# Changing a minibinder against a DinB family protein

Our target was a DinB family protein from Actinomycetes.

Target sequence: TTIAWRMAHVIVGVFAMRNHHHFGGPPADPQSWPYAVDAATALRPLDDAYAGWIAGLRALDGPGLARPIGPAEGPWAQRSMAELILHIHREAIHHGAEIALLRDLYLRRLHRKD

Starting binder: DSAREERLRAARDFQYSLQQALNAISGSPFGVTDDDLVELIQRNIRAFDPFFKALKNEAESFARAWERSR

A model of the two together, with the target as the first chain:
């Protein structure tokens, strides 16, 4: 699995699905997501998903952040929106670290050190 | 590699903000006011932006290099 595929799959699929479920964004399916074949193809959906996510977050007020998530998140339905947001951001950090490790290993191979 | 160092700094700042917010919410289930909750989330959003930009730049660089190697 390429690093571009992992990055696009996780970030877009994670954010885009939640944008759809919670903020009225368009449907997204990470299993049918076209893996990146060039930078423009991969990066615009990523930008759109991020922008939608941030816009949704900035539209929430205190009561909105405190409200239960609802059934879209299954067993998490009774947790607050703030908890969901922090969980999703924690997932982004973990996947970012994985991508960074794979990038470093790939660059070491390219430079004949790996 | 200054790009790697910038990414790591942005990730550390974002993770610190995230952990502060998680600790506040988890440590006091009834002690976080709505205003405090908004502030914690807004602070985390502000830290997220440089992390996301750094990650996107690395993804673009990899996508271009991967395309050339194919």

Nothing here was measured: structures and outcomes alike came from a model's predictions.

## R7P/L18F

We began with the binder changes R7P/L18F, which ranked lower than the start. R7 had formed a salt bridge with target D104, while L18 lay against target L86, H89 and R90. The model could no longer place the binder reliably. Proline may have disrupted the first helix, or phenylalanine crowded its site.

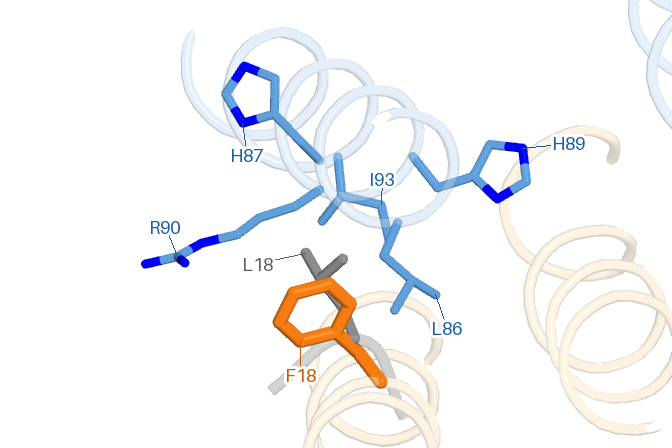
L18F near target L86, H89 and R90, with the old side chain gray, the new one orange and target residues blue. The close-ups each come from a single predicted structure, whose polar contacts are dashed; the text follows the consensus of the predictions, so the two can differ.

## N44L/K56Q

N44L/K56Q was predicted to weaken binding. In the second helix, N44 had hydrogen-bonded to target H89, and K56 had paired with target D47. Leucine cannot make that hydrogen bond and glutamine has no charge, so either loss could explain why the binder's position became uncertain.

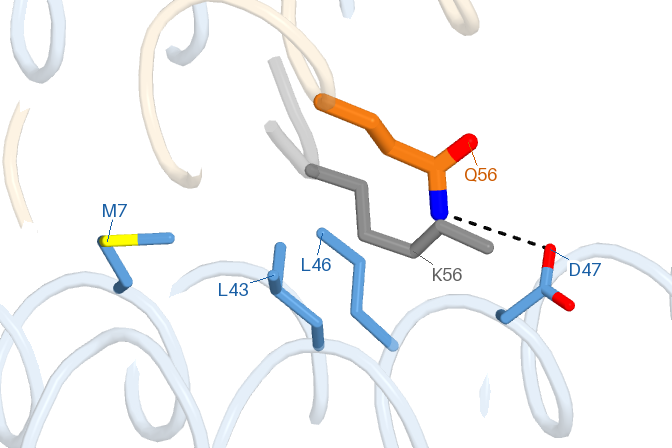
K56Q beside target L43, L46 and D47.

## E60D/F62L

With E60D/F62L, the model judged binding less likely. Yet position 60 still touched target L43, and position 62 still met target I3, R103 and Y106. Smaller side chains may have fitted less snugly, but the contacts gave no clear explanation.

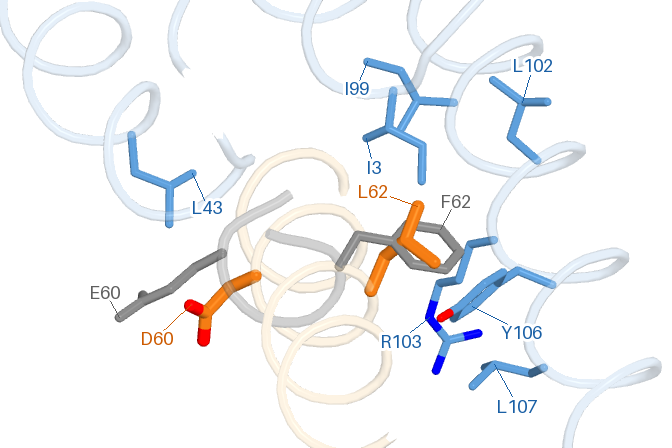
F62L and E60D with target I3, L43, R103 and Y106.

## I41F/F62D

I41F/F62D ranked below the start. F41 kept target L65, A82 and L86 and added I85. Aspartate at 62 made a salt bridge with target R103 but gave up I3 and Y106. Perhaps the charge pair was poor compensation for the ring's packing, though F41 could also have been responsible.

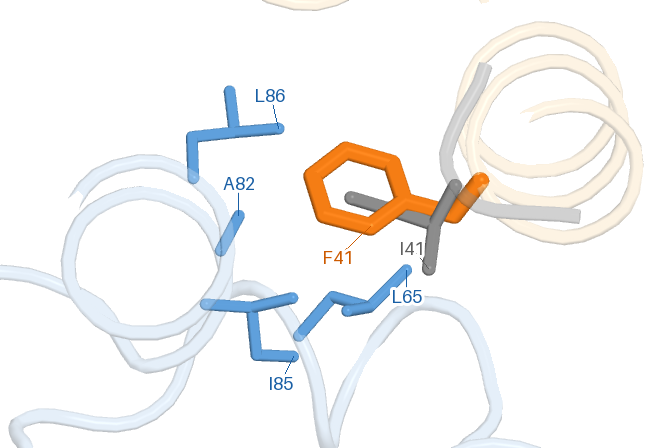
I41F among target L65, A82, I85 and L86.

## L55I/A63P

L55I/A63P left the ranking about level. Isoleucine at 55 kept target G96 but lost I99, and proline gave up alanine's faint contact with target A39. Meanwhile, binder F62 reached target L107 and binder W66 reached target D38 and A39, possibly offsetting those losses. We stayed with the start.

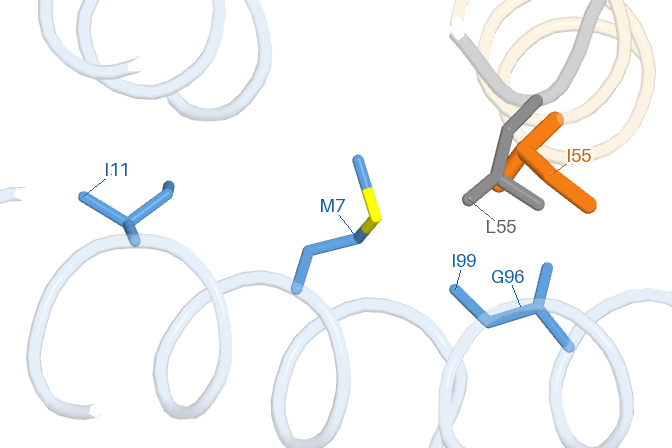
L55I near target G96 and I99.

## F52G/L55Y

Predicted binding weakened with F52G/L55Y. F52 had rested on target L46 and Y50, and L55 on target G96 and I99; now no dependable arrangement emerged. Glycine removes the ring and loosens helices, while tyrosine may have been too bulky so near the target's backbone.

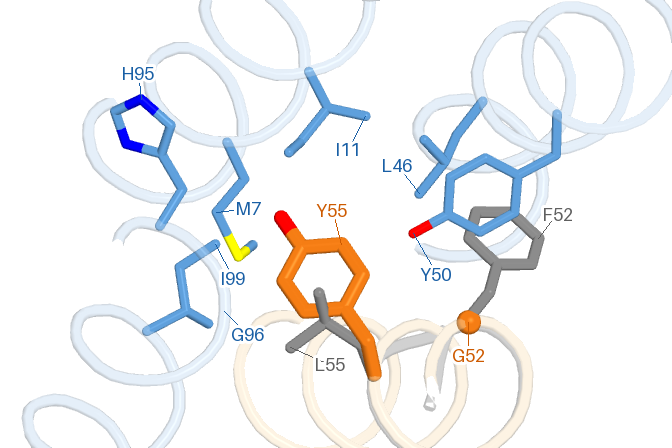
L55Y and F52G with target L46, Y50, G96 and I99.

## F48Y/E60D

F48Y/E60D ranked far lower, and the model was unsure where the binder sat. F48 had nestled among target F15, Y50, H89 and A92, where an added hydroxyl might lack room or a partner. But this step also shortened E60, a neighbor of target L43, so we cannot blame tyrosine alone.

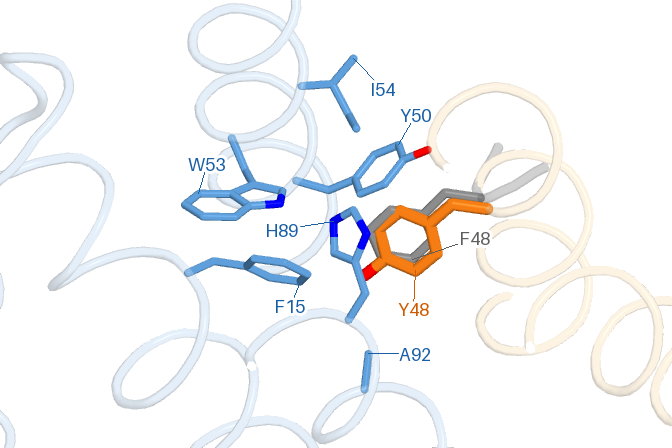
F48Y among target F15, Y50, H89 and A92.

## R7F/D34L

R7F/D34L was much more likely to bind, by the model, and became the best design so far. Position 7 gave up its salt bridge with target D104 and spread from target A100 onto G96 and A97. Position 34 kept target G62 and added P63.

Think about those surfaces: glycine, alanine and proline offer a charge little, but a nonpolar side chain can lie closely against them. That plausibly helped, though we cannot divide the credit.

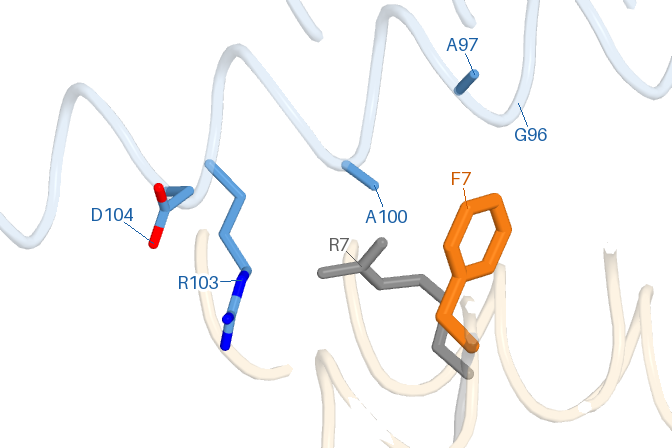
R7F beside target G96, A97, A100 and D104.

## L18I/F62Y

On that new background, L18I/F62Y made little predicted difference and was not kept. I18 retained target L86, H89 and R90 and added I93. Y62 met the same target residues as phenylalanine, I3, A39, R103 and Y106, consistent with preserving the ring.

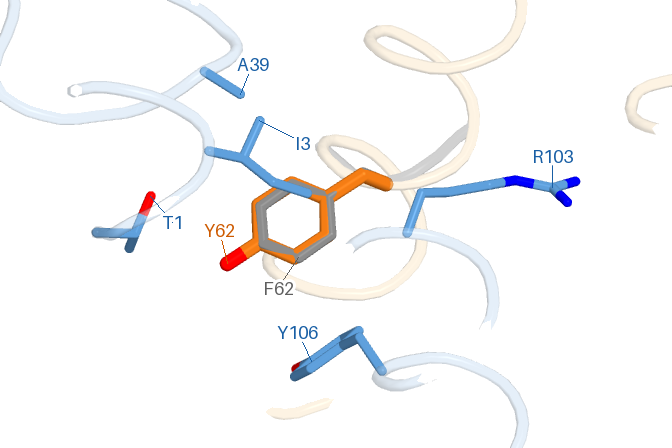
F62Y among target I3, A39, R103 and Y106.

## I41V/F48H

I41V/F48H was predicted to weaken binding greatly. V41 exchanged target L86 for I85, while H48 kept target Y50 and H89 but lost F15 and A92. Binder L34 and L37 also lost contacts, and new polar links from binder D49 did not rescue the design. Both more polar replacements for F48 had now accompanied large drops, suggesting a hydrophobic preference, though neither was tested alone.

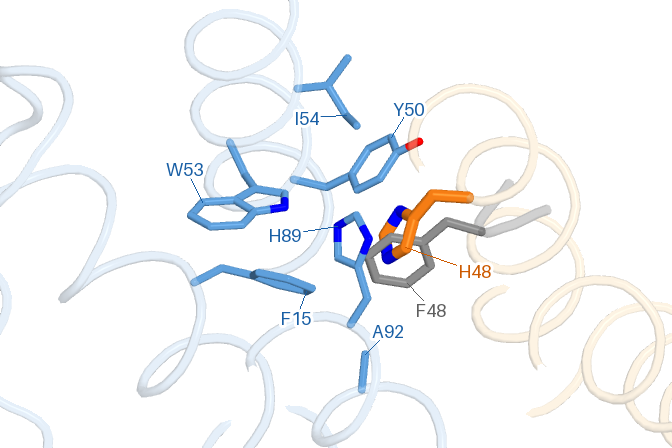
F48H among target F15, Y50, H89 and A92.

## V38L/S69N

V38L/S69N ranked higher, so both changes were carried forward. The longer leucine kept target L65 and reached D61. Near the binder's end, position 69 traded a hydrogen bond to target Y106 for contact with L110. Elsewhere, binder D49 hydrogen-bonded to target Y50, and binder S61 met target R103. Broader coverage may explain the gain.

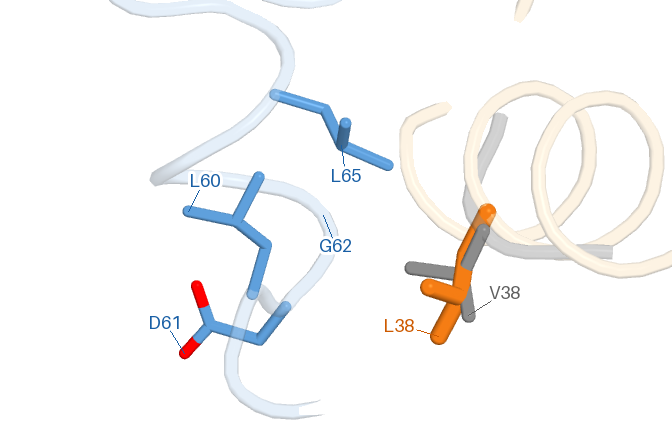
V38L near target D61 and L65.

## S26R/I45V

The model found S26R/I45V about as likely to bind as the best design so far, which we retained. Position 26 had no lasting target contact before or after, and valine at 45 still reached target L57. Little changed at the interface.

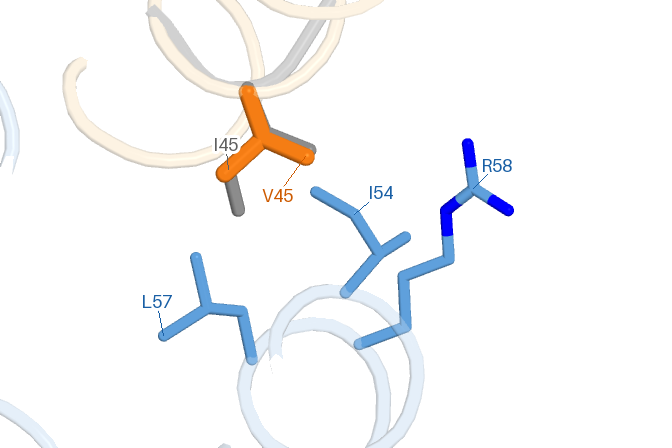
I45V near target I54, L57 and R58.

## R4V/L22V

R4V/L22V also ranked about the same and was set aside. R4 had only grazed target R103 and D104, and valine rested against D104. V22 kept leucine's contact with target L86. Apparently neither longer side chain was essential here.

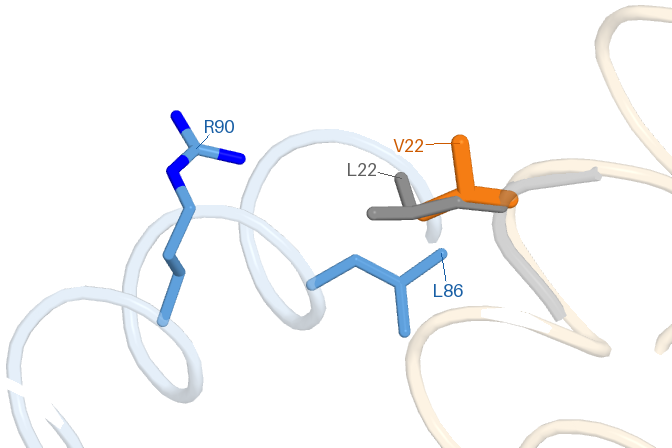
L22V beside target L86 and R90.

## L18I/E58A

L18I/E58A was predicted to strengthen binding and became the best design so far. I18 kept target L86, H89 and R90. A58 lost glutamate's contact with target A100 and its salt bridge to R103, which it now only brushed.

The contacts do not explain this gain. Alanine favors helices, which might have helped, but L18I's earlier neutral outcome involved another partner and background, so it cannot single out E58A.

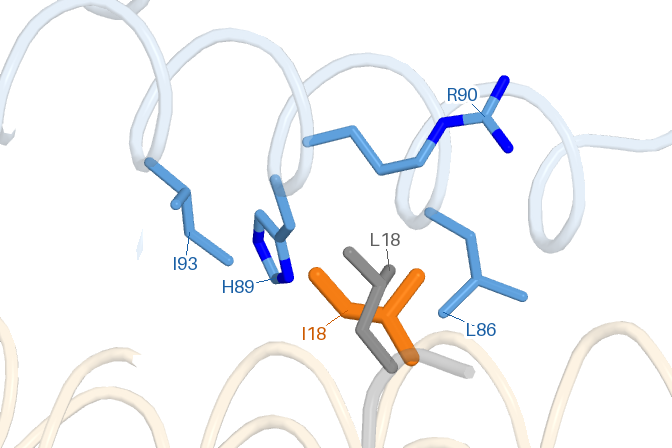
L18I among target L86, H89, R90 and I93.

## I45F/A65N

The ranking fell with I45F/A65N. F45 kept target I54 but exchanged L57 for R58, and N65 left target Y106 for L107 and L110. The ring may have fitted less well than a branched side chain, or polar asparagine may have suited those leucines poorly.

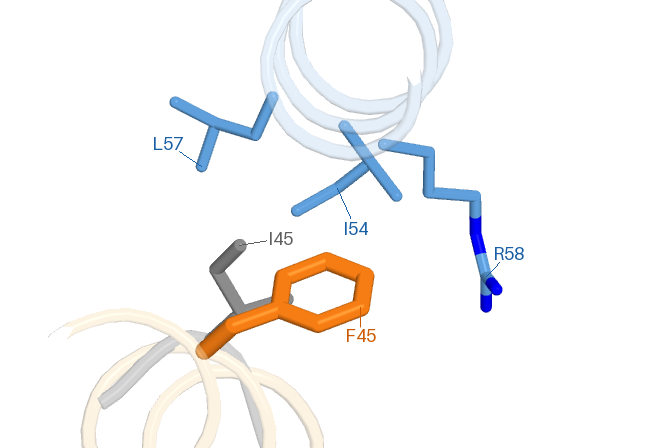
I45F beside target I54, L57 and R58.

## L22F/N69F

L22F/N69F made binding less likely, by the model. Position 22 still touched target L86 and R90, and position 69 still touched target L110. The larger rings found no new partners, but the contacts left the decline unexplained.

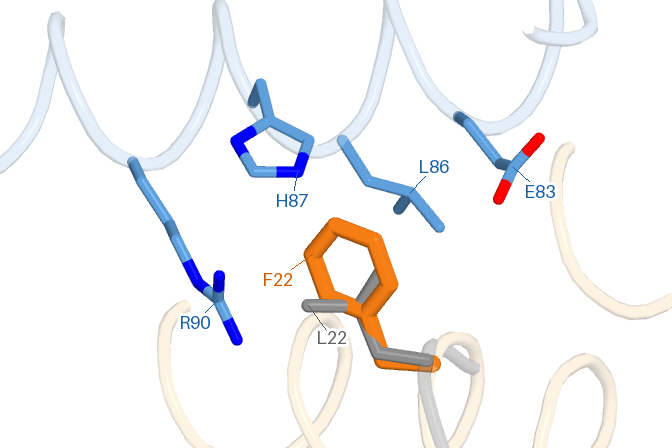
L22F near target L86 and R90.

## S61R/A65S

S61R/A65S ranked far below the best design so far. S61 had hydrogen-bonded to target R103; arginine instead placed a positive charge beside it. Serine at 65 only skimmed target Y106, on which alanine had rested. Repulsion is a plausible cause, with looser packing perhaps contributing.

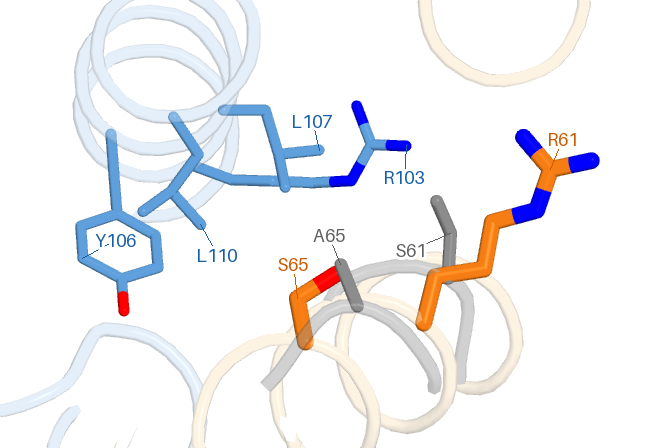
A65S and S61R with target R103, Y106, L107 and L110.

## What this target wants

The best design overall carried R7F/L18I/D34L/V38L/E58A/S69N. It ranked far above the start, with a confidently predicted interface.

Final binder: DSAREEFLRAARDFQYSIQQALNAISGSPFGVTLDDLLELIQRNIRAFDPFFKALKNAAESFARAWERNR

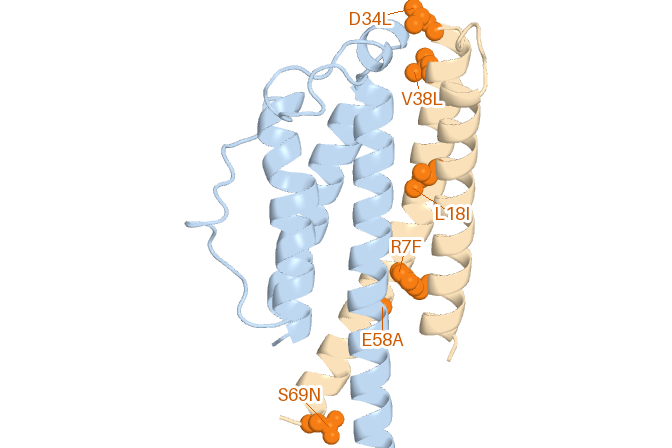
The final complex, with the target pale blue, the binder pale orange and side chains differing from the start as orange spheres.

So what should we take away? The predictions favored broad nonpolar packing from both binder helices. On the first, F7 covered target G96, A97 and A100, F14 met target H89 and I93, and leucine or isoleucine suited position 18 near target L86. On the second, aliphatic L34, L37, L38, I41 and I45 covered the target's surface around L57, P63, L65 and L86. Binder F48 and F52 lay against target Y50, and binder L55 against target G96 and I99. Position 62 appeared to prefer an aromatic ring beside target I3, R103 and Y106.

The favored designs also kept selected polar links: binder N44 to target H89, binder K56 to target D47, and binder S61 to target R103. Not every salt bridge was needed, since those from binder R7 and E58 disappeared in improving steps.

The predictions argued against more polar rings at binder position 48, a positive charge at 61, polar replacements for A65, glycine at 52, proline at 7, and extra aromatic bulk at 18, 22, 41, 45, 55 or 69. Because changes always came in pairs, each preference remains an inference.